# Residue replacements in a minibinder against a Sellimonas MntA antitoxin

The target is the MntA family adenylyltransferase antitoxin of a type VII toxin-antitoxin system from Sellimonas.

Target sequence: MCYTIDEIREKIEDTAQKYQIQQIILFGSYAKGTATEESDIDFVVHYGENCRGLKCIEFQLGLEDVLGKEVDVVNIKQVPHYLTRDILKEGLILYDVDRTRDEIDRRNHQVLQRYTEVTRAV

Starting binder: SRIARLLREFVRQLRKIAEALGVDFDEIIDKYNGEDMDEDVELAYAAANVFRELMSKADDEDDEEKKEKALEIGEEASKLKEEILEEL

The two are predicted to dock like this:
Amino acid sequence: MCYTIDEIREKIEDTAQKYQIQQIILFGSYAKGTATEESDIDFVVHYGENCRGLKCIEFQLGLEDVLGKEVDVVNIKQVPHYLTRDILKEGLILYDVDRTRDEIDRRNHQVLQRYTEVTRAV
Amino acid sequence: SRIARLLREFVRQLRKIAEALGVDFDEIIDKYNGEDMDEDVELAYAAANVFRELMSKADDEDDEEKKEKALEIGEEASKLKEEILEEL
């Protein structure tokens, strides 16, 4: 059984607050709606000033604890420039201290509509 | 990367050692977590320092059940540490 996007968002919220994370973006198969039970959950994270070094590792372990499976976490600062545009176009914001839930929901809706428009059957 | 996966597993084992001993893992992490810890080698050495402190606390532990559990987990953690150091 694969998590829905809303389930992931709800499960990670307390962990994001604990580590004072700036932003979490869902990426990859879960964002695109193509995940299987074998898929990792892919996140791109803007950590913020209070989550450095070993705390970032602890944060990732915390996400794995609440989700019950391995996750991939990529630091936004370490994303190659050629991928940054794709993340901004394709990613779903799950957590963001600088945006209201309404702002997040509107942006995510636009992204999800693009997936519906370009989704292909096999 | 493989180093990143090994580091995550190493830190997971360190947390288990702290839990077995009943010590505050976050407090110990804070001692060794420096400002510019973005490189794998710096993270590995910081984690190794946390491991050393946890093993020292295990050696000093009076409760034999807690001590035995911490040392058992420490054997697995030591293997991960050696793998990480070989990859650096």

All structures and binding outcomes here are computed predictions, not measurements.

## Variant 1: N33->E

Binder loop residue N33 hydrogen-bonds to the backbone of target R52 and L54 and rests against G53. With glutamate here, predicted binding is reduced, so the starting binder remains the parent sequence. E33 only grazes target R52 and K55. The likely cost is the lost backbone bonding: an amide can both donate and accept hydrogen bonds, while a carboxylate only accepts.

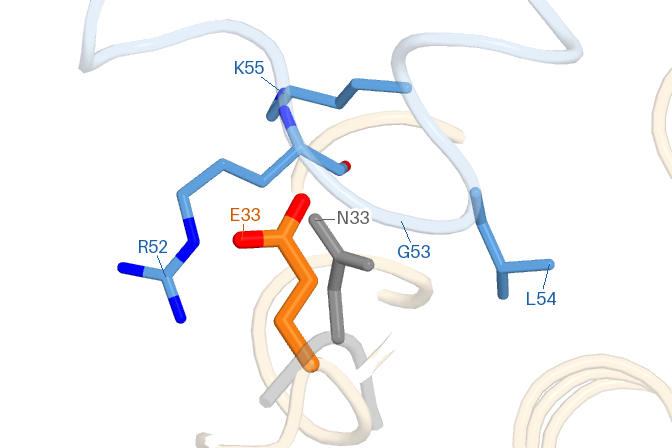
N33->E beside target R52, G53, L54 and K55, with the old side chain gray, the new one orange and target residues blue. Only one of the repeated predictions is pictured each time, with dashes for its possible hydrogen bonds; only those that persist from model to model count as bonds in the text.

## Variant 2: N33->H

Histidine replaces the same backbone-bonding asparagine. The calculation disfavors it. H33 leans on target R52 without those hydrogen bonds, suggesting that the geometry of the polar group matters too.

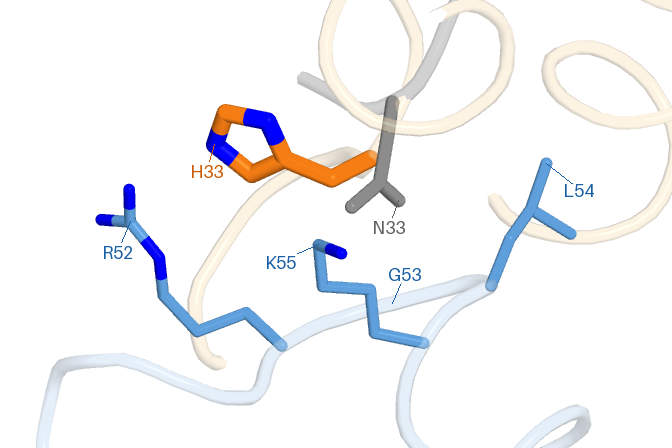
N33->H with target R52 through K55.

## Variant 3: D26->W

D26, in binder helix 2, sits near the like charge of target E58. The tryptophan variant is predicted to bind worse. W26 removes that repulsion and touches target Y19 and K55, so the contacts do not explain the loss.

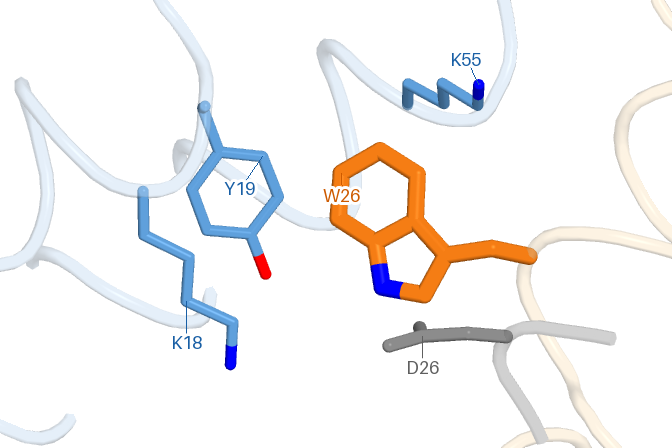
D26->W near target K18, Y19 and K55.

## Variant 4: R8->A, V11->M, A46->N

In binder helix 1, R8 lies against target I57 and Q60, and V11 against I57 and L61. A46, in helix 3, touches target L54. Predicted binding is improved, and this variant becomes the parent sequence.

A8 makes little contact, M11 meets target L54 and I57, and N46 stays on L54. Binder R5 gains a salt bridge to target E64, while binder R15 switches from D65 to E58. Methionine may cover the hydrophobic patch better, but no single replacement can be credited.

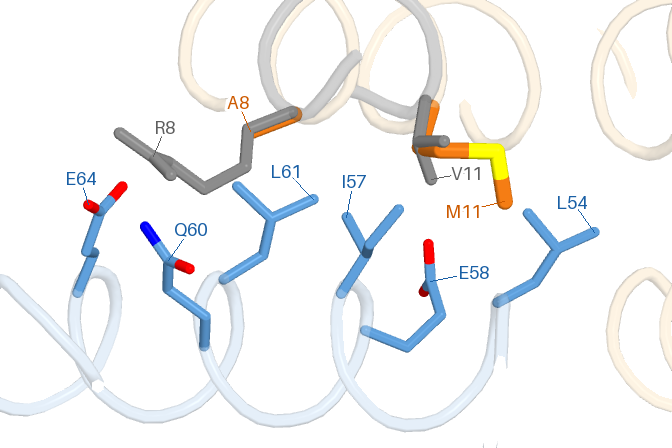
V11->M and R8->A facing target residues including L54, I57, Q60 and L61.

## Variant 5: D38->E, L43->D, N46->G

Binder loop residue D38 hydrogen-bonds to target Q78, while L43 and N46 in helix 3 touch target G53 and L54, respectively. The predicted effect is strongly negative. E38 has no lasting contact, G46 hardly reaches L54, and D43 lies against G53 and L54. Burying a charge there is probably costly, and glycine may also loosen the helix.

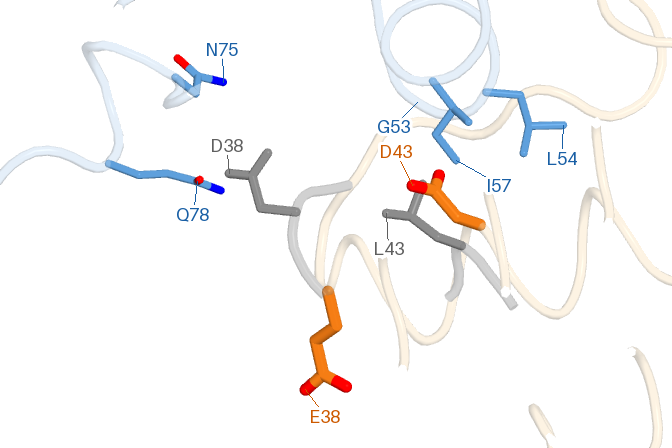
L43->D and D38->E with target G53, L54, I57, N75 and Q78.

## Variant 6: R5->I, A8->D, L43->A

Binder R5, in helix 1, pairs with target E64 and touches E70. Binder A8 skims target I57 and L61, and L43 contacts target G53. By the model, this variant is far less likely to bind, and no reliable docking emerges. A lost salt bridge, an acid beside hydrophobic residues and a shortened side chain at 43 could each contribute.

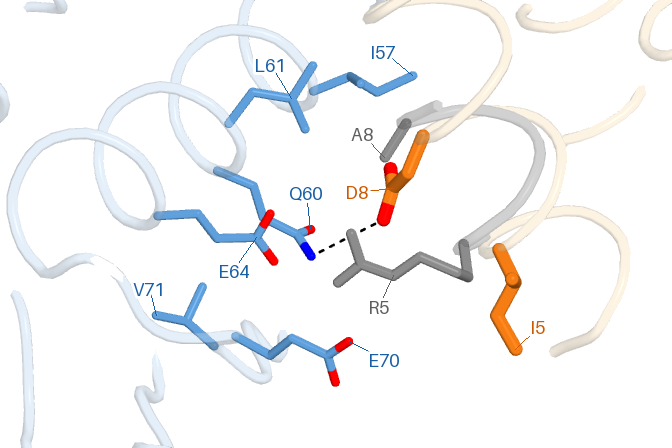
A8->D and R5->I near target I57, L61, E64 and E70.

## Variant 7: N33->E

Glutamate returns, now in the parent sequence from variant 4, where N33 still bonds to the backbone of target R52 and L54. Predicted binding is essentially unchanged, and the replacement is not kept. This time E33 forms a salt bridge with target R52, and binder E35 makes a backbone-to-backbone hydrogen bond with target G53. These plausibly offset the lost bonds, so the cost of a replacement can depend on its background.

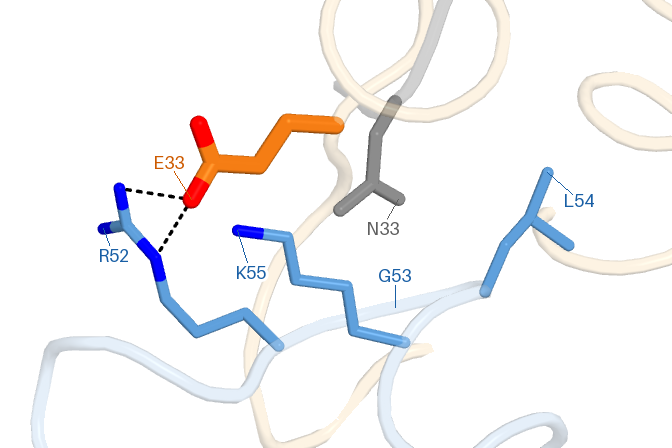
N33->E alongside target R52 through K55.

## Variant 8: Y32->N

Y32, in binder helix 2, has no persistent target contact. The predicted effect of asparagine is about neutral, and the parent sequence stays. N32 does not engage the target either, which likely explains the tolerance.

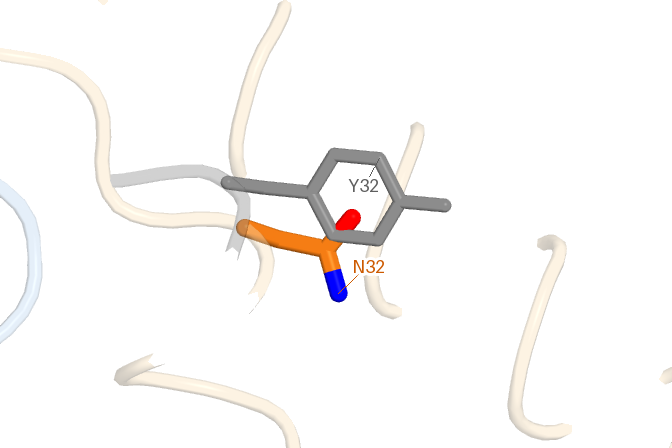
Y32->N, with no target residue close enough to draw.

## Variant 9: N33->I

Isoleucine takes the place of the amide that bonds to the backbone of target R52 and L54. Predicted binding is greatly reduced, and the binder cannot be placed with confidence. A branched hydrocarbon offers neither those hydrogen bonds nor a compensating salt bridge, which is the probable reason.

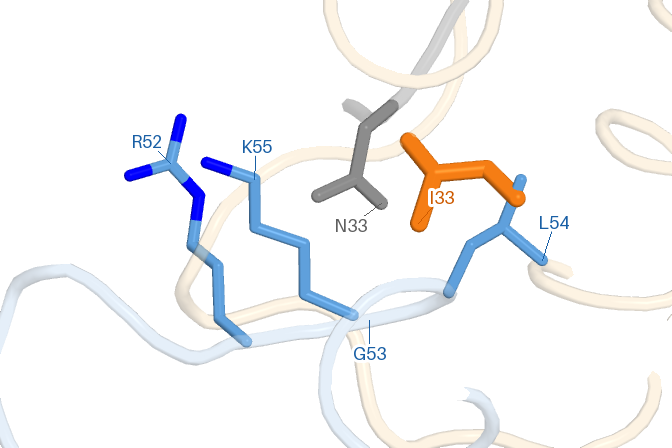
N33->I, laid onto the earlier design's pose, with target R52 through K55.

## Variant 10: M11->D, D38->E, L43->K

Binder M11 covers target L54 and I57, D38 bonds to target Q78, and L43 touches target G53. The calculation strongly disfavors this combination and finds no dependable pose. Turning two hydrophobic interface residues into charged ones is the likely problem, though the three effects cannot be separated.

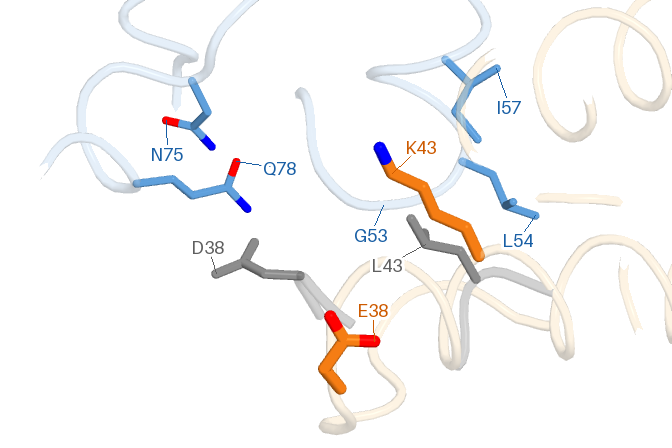
D38->E and L43->K, superimposed on the earlier design's pose, near target G53, L54, I57 and Q78.

## Variant 11: R5->E

Binder R5 forms a salt bridge with target E64 and lies along E70. Reversing its charge has a negative predicted effect. E5 holds no stable contact, as expected of an acid facing two other acids.

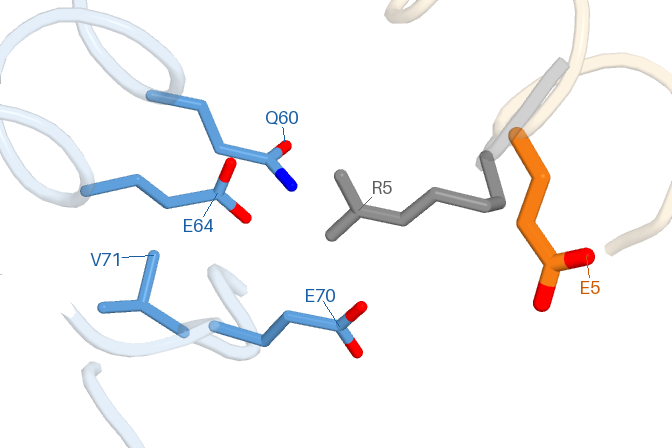
R5->E opposite target Q60, E64, E70 and V71.

## Variant 12: G34->F

Binder loop residue G34 makes a backbone hydrogen bond to target R52. With phenylalanine, the binder is predicted to bind much worse, and its placement becomes uncertain. The loop may need a conformation that glycine adopts easily, or it may lack room for a ring.

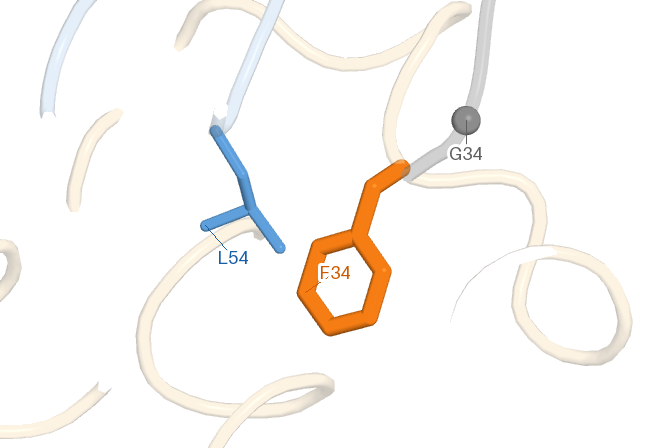
G34->F with target L54.

## Variant 13: A8->I

Binder A8 only just reaches target I57 and L61. Isoleucine is favored by the calculation and joins the parent sequence. I8 nestles against target I57, Q60 and L61, probably filling space that alanine leaves open. Binder R5 also adds a salt bridge to target E70, and R15 returns from target E58 to D65, although binder E9 now sits near the like charge of target E64.

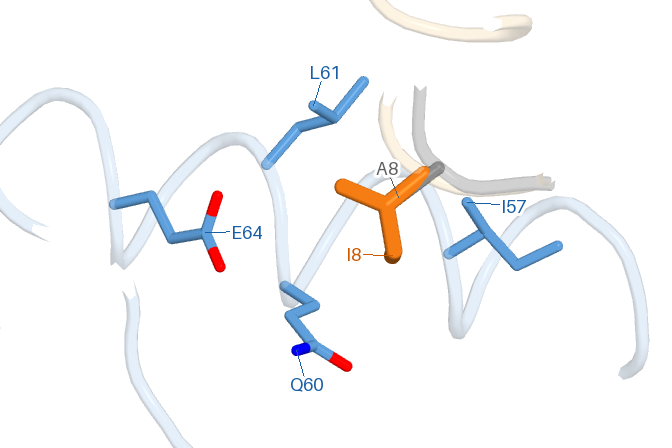
A8->I among target I57, Q60, L61 and E64.

## Variant 14: F25->L

F25, in binder helix 2, rests on target E58. Leucine makes binding less likely, by the model. L25 scarcely reaches E58, so the larger ring may fill this edge better or help brace the binder's helices.

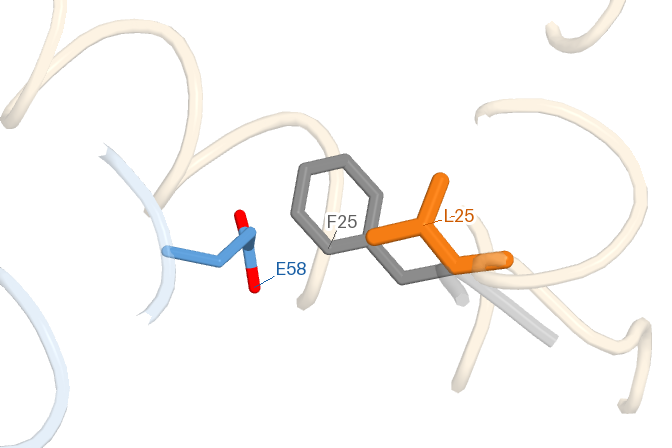
F25->L next to target E58.

## Variant 15: R15->K, N33->E, N46->G

R15, in binder helix 1, pairs with target D65. Binder N33 bonds to the backbone of target R52 and L54, and N46 touches L54. Together, the replacements reduce predicted binding.

K15 keeps the salt bridge and touches target L61, but E33 merely lies against target K55, and G46 nearly loses contact. Binder R5 also loses both its salt bridges. The missing polar contacts are a plausible cause, without singling out one replacement.

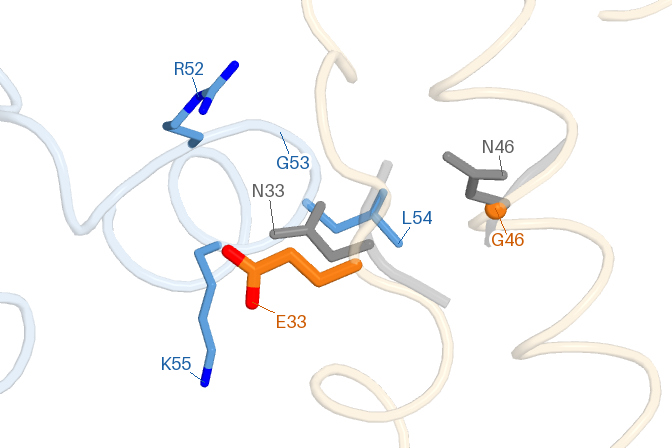
N33->E and N46->G around target R52 through K55.

## Variant 16: A47->L

A47, in binder helix 3, makes only glancing contact with target L54. The leucine variant is predicted to bind better and becomes the parent sequence. L47 sits against L54, and binder M11 extends its contacts to target E58 and L61, while binder F25 and N46 lose theirs with E58 and L54. Fuller burial of the hydrophobic patch probably outweighs those losses.

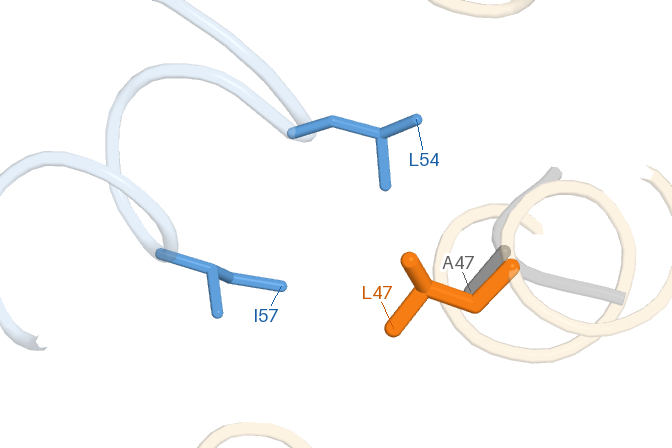
A47->L beside target L54 and I57.

## Variant 17: E35->W

Binder loop residue E35 forms a salt bridge with target R52. Tryptophan leaves predicted binding about the same and is not carried forward. W35 makes a backbone hydrogen bond to R52 instead, suggesting that this salt bridge is dispensable.

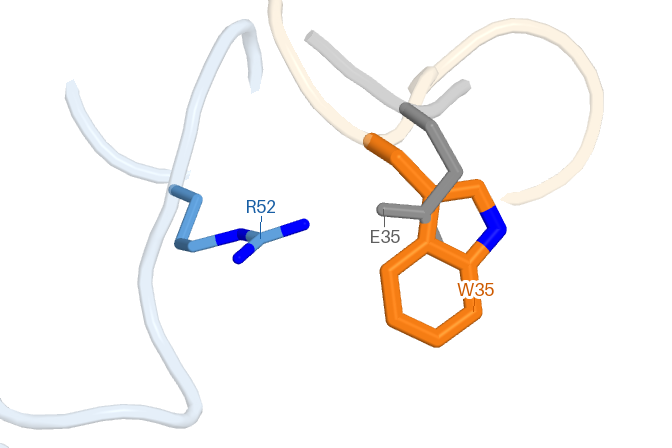
E35->W with target R52.

## Variant 18: R12->W, N33->W, L43->F

R12, in binder helix 1, touches target L61 and pairs with E64 and D65. Binder N33 bonds to the target backbone, and L43 contacts target G53, L54 and I57. Predicted binding is sharply reduced, with no trustworthy pose. Three aromatic groups may crowd the interface while removing its polar anchors.

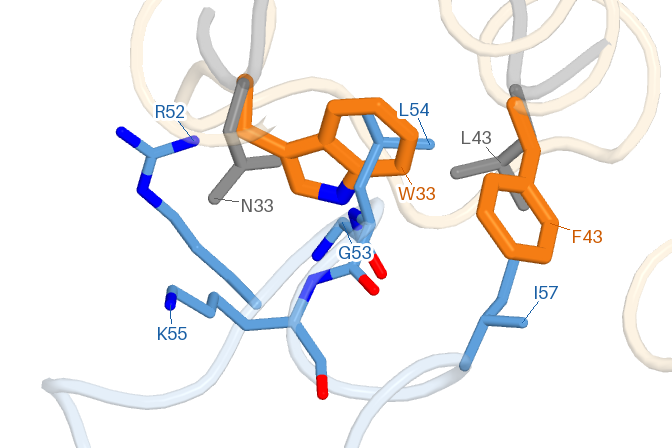
N33->W and L43->F, laid onto the earlier design's pose, with target R52 through K55 and I57.

## The final design and what the target wants

The best design is variant 16, which carries R8->I, V11->M, A46->N and A47->L. It is predicted to bind far better than the starting binder, with a confidently modelled interface.

Final sequence: SRIARLLIEFMRQLRKIAEALGVDFDEIIDKYNGEDMDEDVELAYNLANVFRELMSKADDEDDEEKKEKALEIGEEASKLKEEILEEL

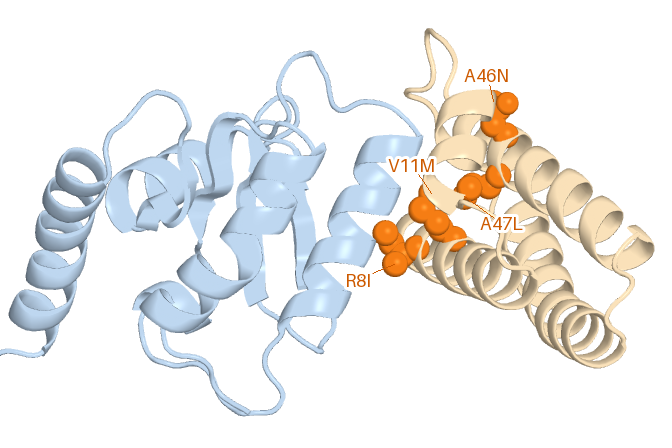
The final complex, with the target pale blue, the binder pale orange and side chains that differ from the start as orange spheres.

The predictions favor hydrophobic coverage of target L54, I57 and L61, supplied by binder I8, M11, I29, M37, L43 and L47. The clearest gains come from growing a marginally contacting alanine into a larger aliphatic residue, at 8 and 47.

Beside that patch, they favor positive side chains at binder 5, 12 and 15, facing target E64, D65 and E70, although only position 5 is tested alone. Binder D26 and D30 pair with target K18 and K55. At the target's R52 to L54 backbone, the preferred partners are binder N33 and G34. Glutamate matches N33 only in the variant where other polar contacts appear, whereas positions 32 and 35 each tolerate the one replacement tried.

The calculations argue against bulky or hydrophobic residues at binder 33 and 34, an acid at 5, leucine at 25 and tryptophan at 26. Acids at 8 and 11 and replacements of L43 also look unfavorable, though that evidence comes only from combined replacements.